# Troponin C minibinder, one swap at a time

The target is troponin C, and the binder is a 74-residue minibinder.

Target sequence: ATEVFKKFDKRGQDKISTNDLGPAFRALNLTIKPDLLKEWADQVDDDATGFIDLKGFLIVYGKKLQDDQDEKDLREAFRVLDKNRRGEIDVEDLRWILKSLGDDLTEEEIDEMIRDTDTDGSGFVDFDGKFSAT

Starting binder sequence: SKKMRRRRLKRRWFVYFFKFLAYYVFYLELKKNAEDNGDDDEEVAAKLAELKKKLRELRSKMKEYKKKLKEVDQ

Modelled complex:
């Protein structure tokens, strides 16, 4: 990642334009949606200068790697839970699992967790539809 | 933005929640198989303890991100 940063830091001033972040990450074979990239850039560009240094670039790089690992982890978990291989999980299956977890969860807590996963009230959780939208 | 921060926290919560559920399914299956076969092998017991530890860690992370979501909503 450092080599790509230096390639985009053409004047050797330890900074690149936030407008160059997309192309820089694409040179690393990483694609970040523009609104997310802006959010992460804003987090490391405290003074809103429009530039980031190597440290900030590596922080954003680390965030992307974690995000990709999270997506991989989630897809693997969904595959385990998606017994019908339809790409969606029945909310009542989730409720049953949570109830079998036992005495640490009240019905109200279980209901809250279900509401957090079934935001459209369909009775199903669809990995591609809900996860990709976020 | 507040909307984007909320979406990203919710995404992290979903990741931990579904990982928790997947590990819980593995835990229940292993525990059931051991009980049905009367298997008290130390290797199986160690694996069950490891899974239980992982489940506790994942639930702690779920609670952490739920708290962060409440803070954003305030």
């Amino acid at each position: 990642a450092t080599e790509v940063f230096k390639k985009f830091d053409k004047r050797g001033q330890d900074k690149i334009s936030t407008n160059d972040l997309g192309p820089a990450f694409r040179a690393l074979n990483l694609t970040i949606k523009p609104d997310l990239l802006k959010e992460w850039a804003d987090q490391v560009d405290d003074d809103a200068t429009g530039f980031i240094d190597l440290k900030g670039f590596l922080i954003v790089y680390g965030k992307k790697l974690q995000d990709d690992q999270d997506e991989k982890d989630l897809r693997e978990a969904f595959r385990v839970l998606d017994k019908n291989r339809r790409g969606e999980i029945d909310v009542e299956d989730l409720r049953w699992i949570l109830k079998s977890l036992g005495d640490d969860l009240t019905e109200e807590e279980i209901d809250e967790m279900i509401r957090d996963t079934d935001t459209d009230g369909s009775g199903f959780v669809d990995f591609d539809g809900k996860f990709s939208a976020t | 933005s507040k909307k984007m921060r909320r979406r990203r926290l919710k995404r992290r919560w979903f990741v931990y929640f579904f990982k928790f559920l997947a590990y819980y399914v593995f835990y229940l299956e292993l525990k059931k198989n051991a009980e049905d076969n009367g298997d008290d092998d130390e290797e199986v017991a160690a694996k069950l303890a490891e899974l239980k530890k992982k489940l506790r860690e994942l639930r702690s992370k779920m609670k952490e991100y739920k708290k962060k979501l409440k803070e954003v909503d305030q």

The structures and the effects described here all come out of a structure prediction model; none of them has been measured or confirmed by experiment.

## Step 1: F18L

F18 sits on the binder's first helix, where its ring packed against the target's L74, L81 and V125. The swap to leucine kept the side chain greasy but removed the ring. What F18L produces, where the target is concerned, is much weaker predicted binding, so F18 stayed. The model no longer placed this side chain confidently against the target. A likely reason is that leucine is smaller and has no aromatic face to offer this hydrophobic patch.

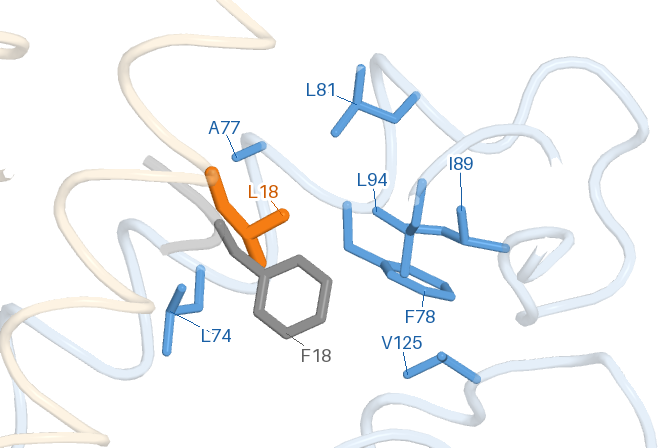
Close-up of F18L, with the old side chain in gray, the new one in orange and target residues L74, A77, F78, L81, I89, L94 and V125 in blue. The close-ups each come from a single predicted structure, whose polar contacts are dashed; the text goes by what most predictions agree on, which may be fewer bonds.

## Step 2: L28I

L28 lies further along the same helix and had no steady contact with the target. Isoleucine has the same atoms in a different branching pattern. L28I within the binding region of the binder has a roughly neutral predicted influence on binding, and L28 was kept. I28 had no steady contact either, which probably explains why so little changed.

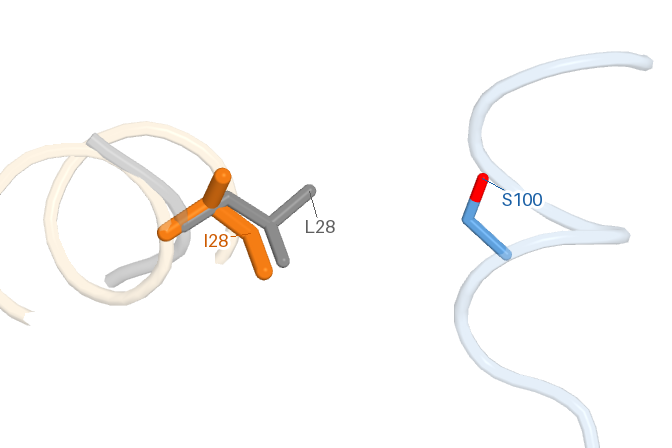
Close-up of L28I, with target residue S100 drawn.

## Step 3: R8N

R8, near the start of helix 1, packed on the target's L36 and formed a salt bridge with its D67. Asparagine is shorter and uncharged. Introduce R8N and what you get is a predicted decline in binding, so R8 stayed. N8 made a hydrogen bond to the target's E39 instead, while S1 lost its own bond to E39, and M4 and R12 each lost a packing contact. The missing positive charge opposite D67 is the likely cost.

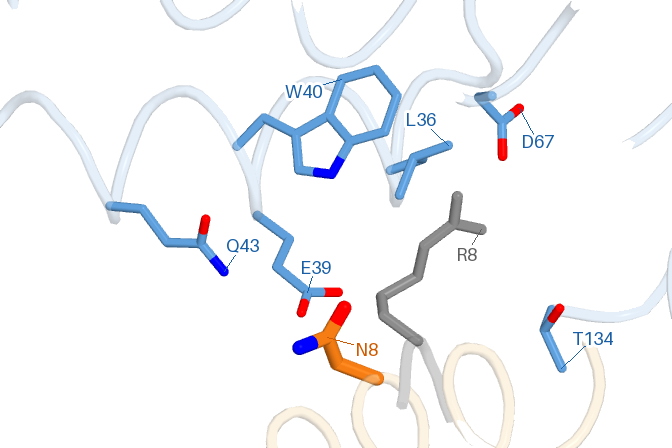
Close-up of R8N, with target residues L36, E39, W40, Q43, D67 and T134 drawn.

## Step 4: F14A

F14, also on helix 1, packed on the target's D116 and T117, which are polar neighbors for an aromatic ring. Alanine cuts the side chain back to a stub. Relative to the best design so far, F14A makes the predicted interaction with the target neither clearly stronger nor clearly weaker, and F14 was retained. A14 packed on F131 of the target, and R11 picked up extra contacts with F131 and A133. The ring was probably contributing little here.

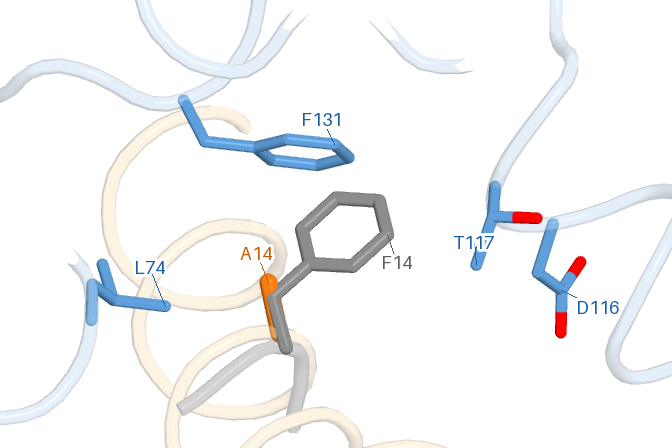
Close-up of F14A, with target residues L74, D116, T117 and F131 drawn.

## Step 5: S1I

S1 is in the loop ahead of helix 1, and its backbone hydrogen-bonded to the target's E39. Isoleucine brings a bulkier, greasy side chain. Relative to the best design so far, S1I weakened the predicted association with the target, and S1 stayed. I1 kept only a marginal contact with E39 and lost the backbone bond, while R12 and F14 each lost some packing. A hydrophobic side chain probably gains little beside a charged glutamate.

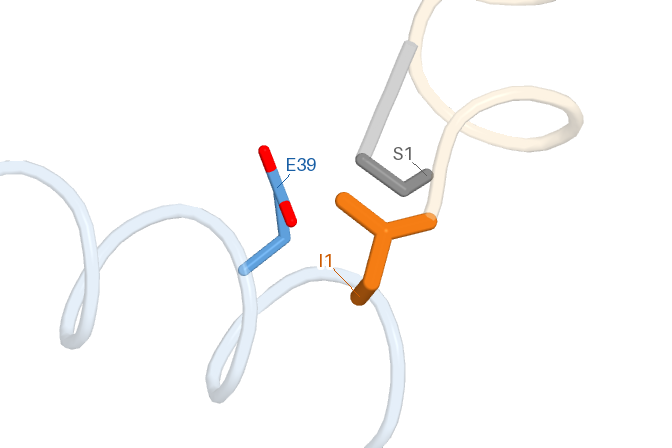
Close-up of S1I, with target residue E39 drawn.

## Step 6: F18H

Back at F18, with its packing on the target's L74, L81 and V125, the swap was now to histidine, which is aromatic but smaller and more polar. The F18H variant showed reduced predicted binding to the target, so phenylalanine was kept. The new ring had no confidently modelled contact. Polarity in a greasy patch is a plausible reason, though the contacts don't say why histidine fell less far than leucine.

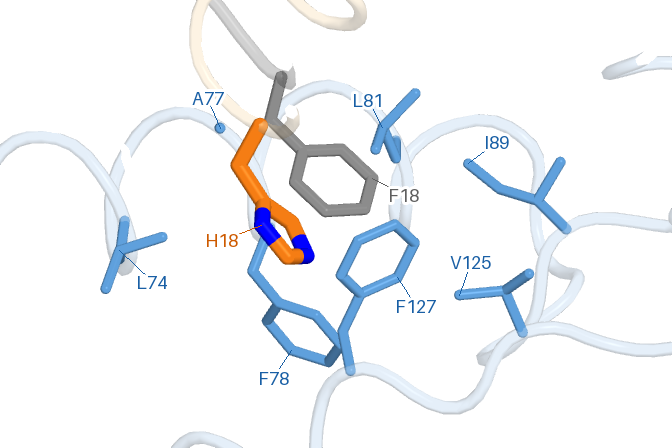
Close-up of F18H, with target residues L74, A77, F78, L81, I89, V125 and F127 drawn.

## Step 7: R11T

R11 on helix 1 did several jobs: a salt bridge with the target's D67, a hydrogen bond to that residue's backbone, and packing on F131. Threonine is short and neutral. What R11T produces, where the target is concerned, is much weaker predicted binding, and R11 stayed. None of those contacts was confidently replaced. Threonine offers neither the charge nor the length of arginine, which probably accounts for the loss.

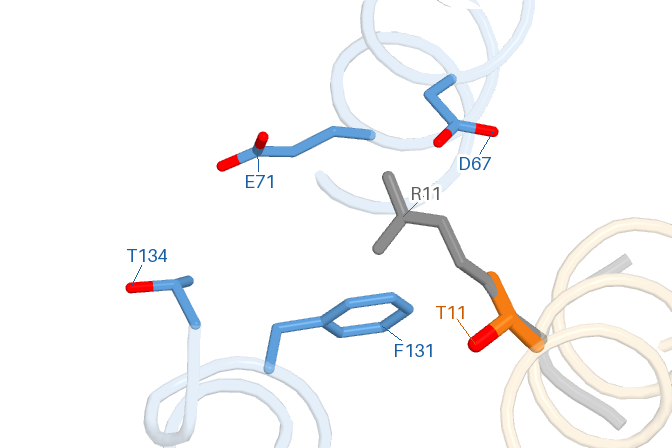
Close-up of R11T, with target residues D67, E71, F131 and T134 drawn.

## Step 8: R11E

The same arginine, with the same contacts to the target's D67 and F131, was swapped for glutamate, which reverses the charge. R11E within the binding region of the binder strongly disfavors predicted binding to the target, so the arginine was kept. E11 had no confident contact. Putting a negative charge near the target's acidic D67 would be expected to cause repulsion.

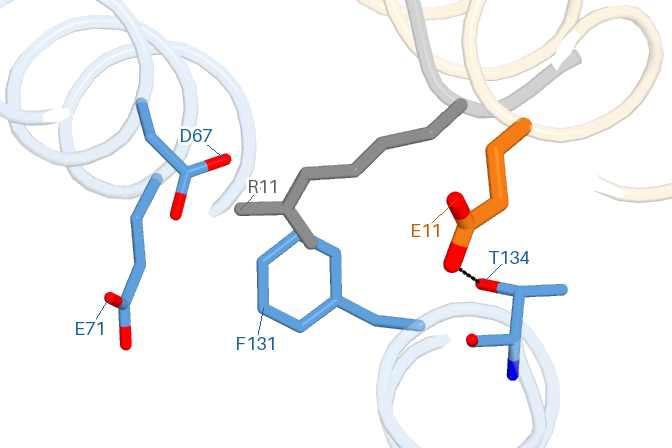
Close-up of R11E, with target residues D67, E71, F131 and T134 drawn.

## Step 9: R11Q

Glutamine at position 11 is fairly long and polar but has no charge to pair with the target's D67 as R11 did. Introduce R11Q and what you get is a predicted decline in binding, a plain one rather than a large one, and R11 stayed. Q11 had no confidently placed contact with the target. The lost charge is again the likely reason; glutamine's greater length may have softened the drop compared with threonine.

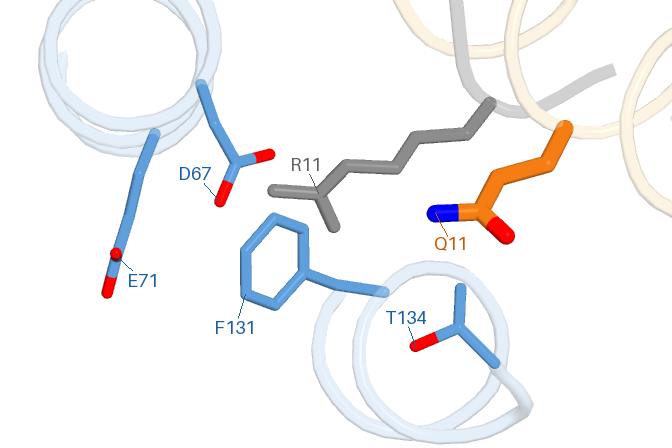
Close-up of R11Q, with target residues D67, E71, F131 and T134 drawn.

## Step 10: R7L

R7, near the start of helix 1, had no steady contact with the target. Leucine trades its charge for a greasy side chain. Relative to the best design so far, R7L makes the predicted interaction neither clearly stronger nor clearly weaker, and R7 was kept. L7 packed on the target's T134 and V25 gained a contact with I97, but F14 lost its packing on D116. These small changes may simply have offset one another.

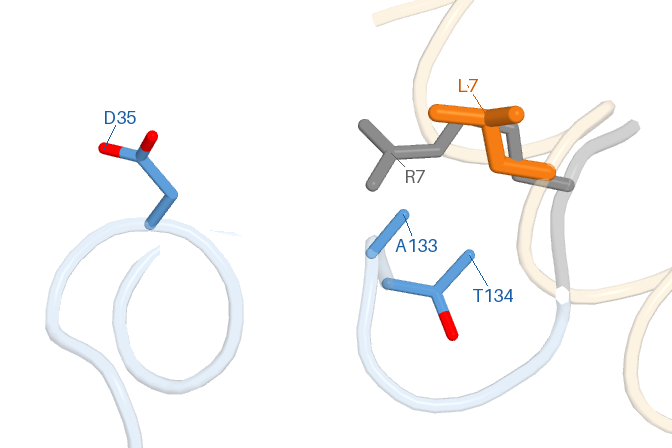
Close-up of R7L, with target residues D35, A133 and T134 drawn.

## Step 11: R11N

Asparagine at position 11 is polar like glutamine but shorter, and it too gives up R11's charge pairing with the target's D67 and its packing on F131. Relative to the best design so far, R11N greatly weakened the predicted association with the target, so R11 stayed. No confident contact took over. Short and neutral looks like a poor combination at this spot, much as it did with threonine.

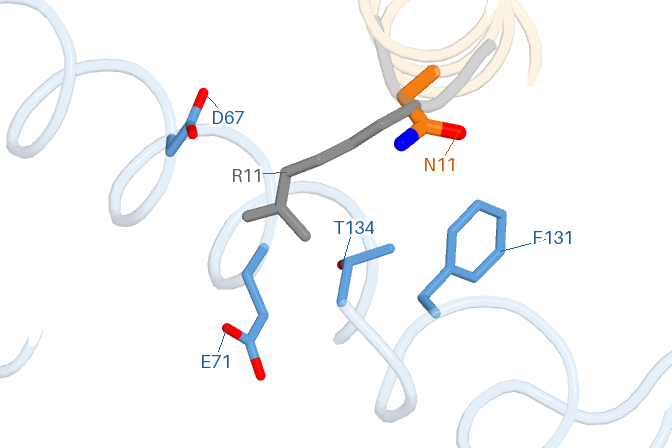
Close-up of R11N, with target residues D67, E71, F131 and T134 drawn.

## Step 12: F14N

F14 still packed on the target's D116 and T117. Asparagine is smaller than phenylalanine and, unlike alanine, polar. The F14N variant showed improved predicted binding to the target, so N14 was carried forward. Its own contacts were marginal, touching L74, T117 and K130, while R11 gained a hydrogen bond to the backbone of F131. Since alanine left things about level, the polar amide, rather than the mere loss of the ring, may be what helps in these polar surroundings.

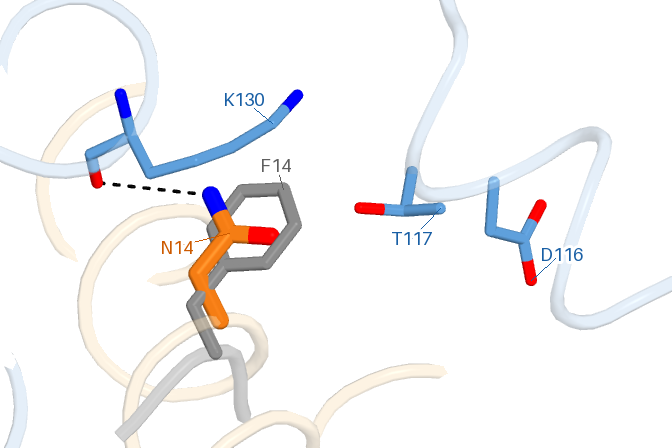
Close-up of F14N, with target residues D116, T117 and K130 drawn.

## Step 13: M4F

M4, at the start of helix 1, packed on the target's D35, L36 and E39. Phenylalanine is another hydrophobic side chain, but a rigid aromatic one. What M4F produces, where the target is concerned, is nearly unaltered predicted binding, and M4 stayed. F4 still packed on L36 and E39 but let go of D35. One greasy side chain probably stood in for the other.

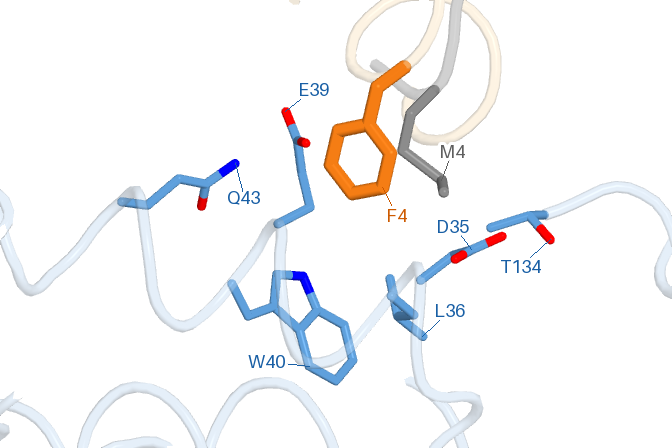
Close-up of M4F, with target residues D35, L36, E39, W40, Q43 and T134 drawn.

## Step 14: R8E

R8 packed on the target's L36 and paired with its D67; glutamate reverses the charge. R8E within the binding region of the binder disfavors predicted binding to the target, so R8 was kept. E8 found new partners on the target, a hydrogen bond to Q43 and a salt bridge with K63, but M4 lost its packing on D35. The new pairing probably didn't make up for losing the one with D67.

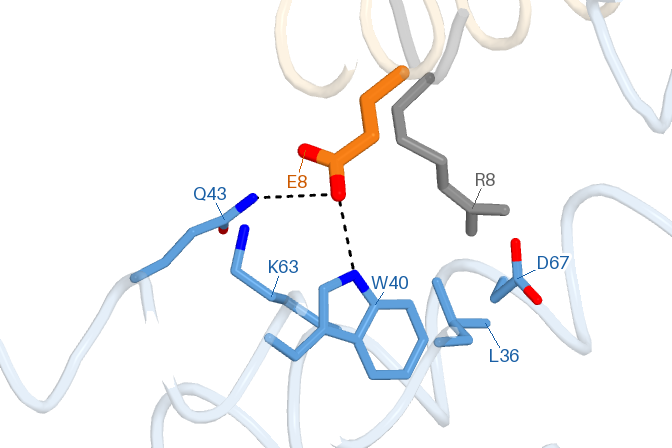
Close-up of R8E, with target residues L36, W40, Q43, K63 and D67 drawn.

## Step 15: Y24Q

Y24, toward the far end of helix 1, packed on the target's I97, S100 and L101 and hydrogen-bonded to the backbone of the last two. Glutamine is polar and flexible, with no ring. Introduce Y24Q and what you get is a large predicted improvement in binding, and Q24 was carried forward alongside N14. Q24 kept its packing on I97 and L101 and hydrogen-bonded to S100. Elsewhere, V25 packed on V80 and K52 formed a salt bridge with D104. A flexible amide may suit this mixed patch, but the contacts don't fully explain so large a gain.

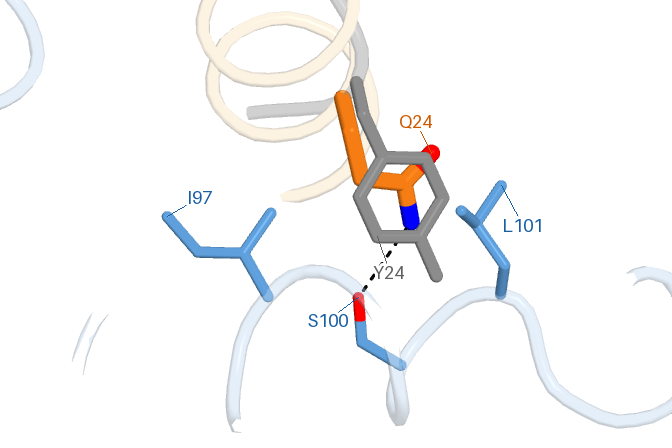
Close-up of Y24Q, with target residues I97, S100 and L101 drawn.

## Step 16: R8E, now with N14 and Q24

This was the same charge reversal in a new background, with R8 again on the target's L36 and D67. Relative to the best design so far, R8E makes the predicted interaction neither clearly stronger nor clearly weaker, and R8 stayed. E8 paired with the target's K63, K10 and R11 gained packing, and S1 and M4 lost contacts with the target. Those gains may have balanced the losses this time.

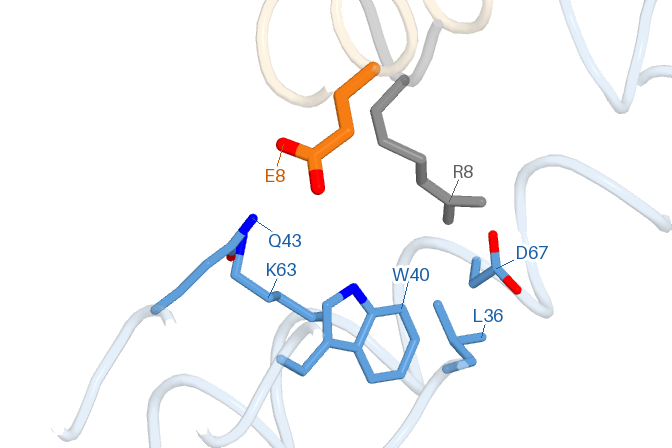
Close-up of R8E in the later background, with target residues L36, W40, Q43, K63 and D67 drawn.

## Step 17: A22N

A22, midway along helix 1, packed on the target's A77 and V80. Asparagine is larger and polar. Relative to the best design so far, A22N greatly weakened the predicted association with the target, so A22 was kept. N22 still touched A77 and V80, but N14 lost its contacts with K130 and F18 its packing on L94. A polar amide pressed against hydrophobic residues is the likely problem.

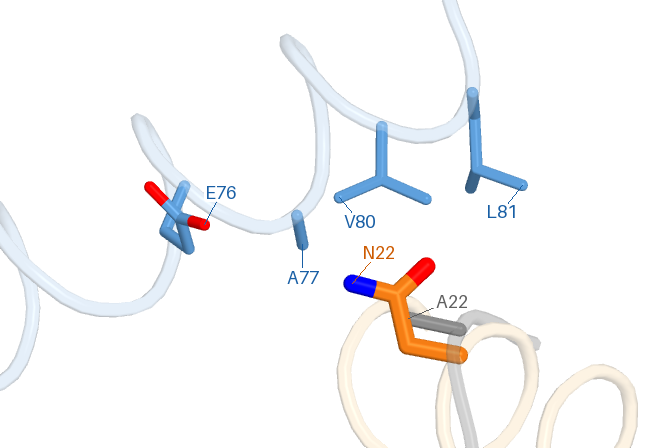
Close-up of A22N, with target residues E76, A77, V80 and L81 drawn.

## Step 18: F17Y

F17 on helix 1 packed on the target's L98, M113 and T117. Tyrosine keeps the ring and adds a hydroxyl. The F17Y variant showed reduced predicted binding to the target, and F17 stayed. Y17 held all three packing contacts and even gained a hydrogen bond to T117, so its own contacts don't explain the result. N14's lost contacts with K130 may be part of it.

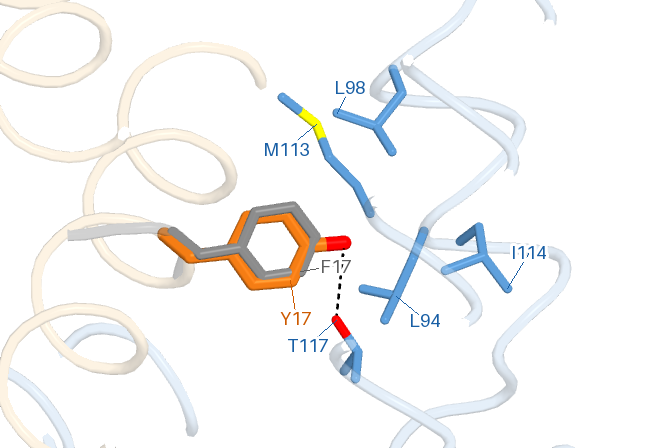
Close-up of F17Y, with target residues L94, L98, M113, I114 and T117 drawn.

## Where F14N and Y24Q leave the design

The overall best design carries two swaps, F14N and Y24Q, and its predicted binding is far stronger than that of the starting design.

Final binder sequence: SKKMRRRRLKRRWNVYFFKFLAYQVFYLELKKNAEDNGDDDEEVAAKLAELKKKLRELRSKMKEYKKKLKEVDQ

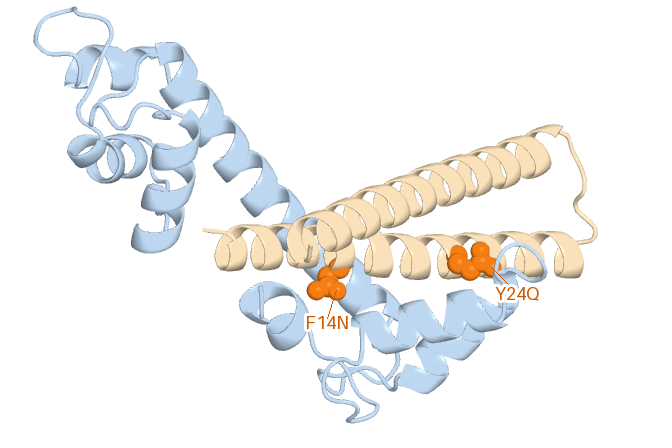
The whole final complex, with the target in pale blue, the binder in pale orange and the side chains that differ from the start as orange spheres.

## What troponin C wants from this binder

The predictions favor a first helix that is greasy where the target is greasy and positive where it is acidic. Position 18 wants phenylalanine against L74, L81 and V125, since both leucine and histidine lost ground. Position 17 also favors phenylalanine over tyrosine, for reasons that remain unclear. Position 22 wants something small and nonpolar beside A77 and V80, so avoid asparagine there.

Position 11 makes the clearest case for charge: arginine, facing D67 and F131, outdid every replacement, whether neutral or acidic. Arginine is also the safer choice at position 8, but with less certainty, because glutamate hurt in one background and was about neutral in another. At position 1, serine is favored over a bulky greasy residue near E39.

Polar amides did well at two places on the helix: asparagine at 14, near T117 and K130, and glutamine at 24, beside I97, S100 and L101. Positions 4, 7 and 28 tolerated the swaps tried, so they look like less pressing places to search for gains.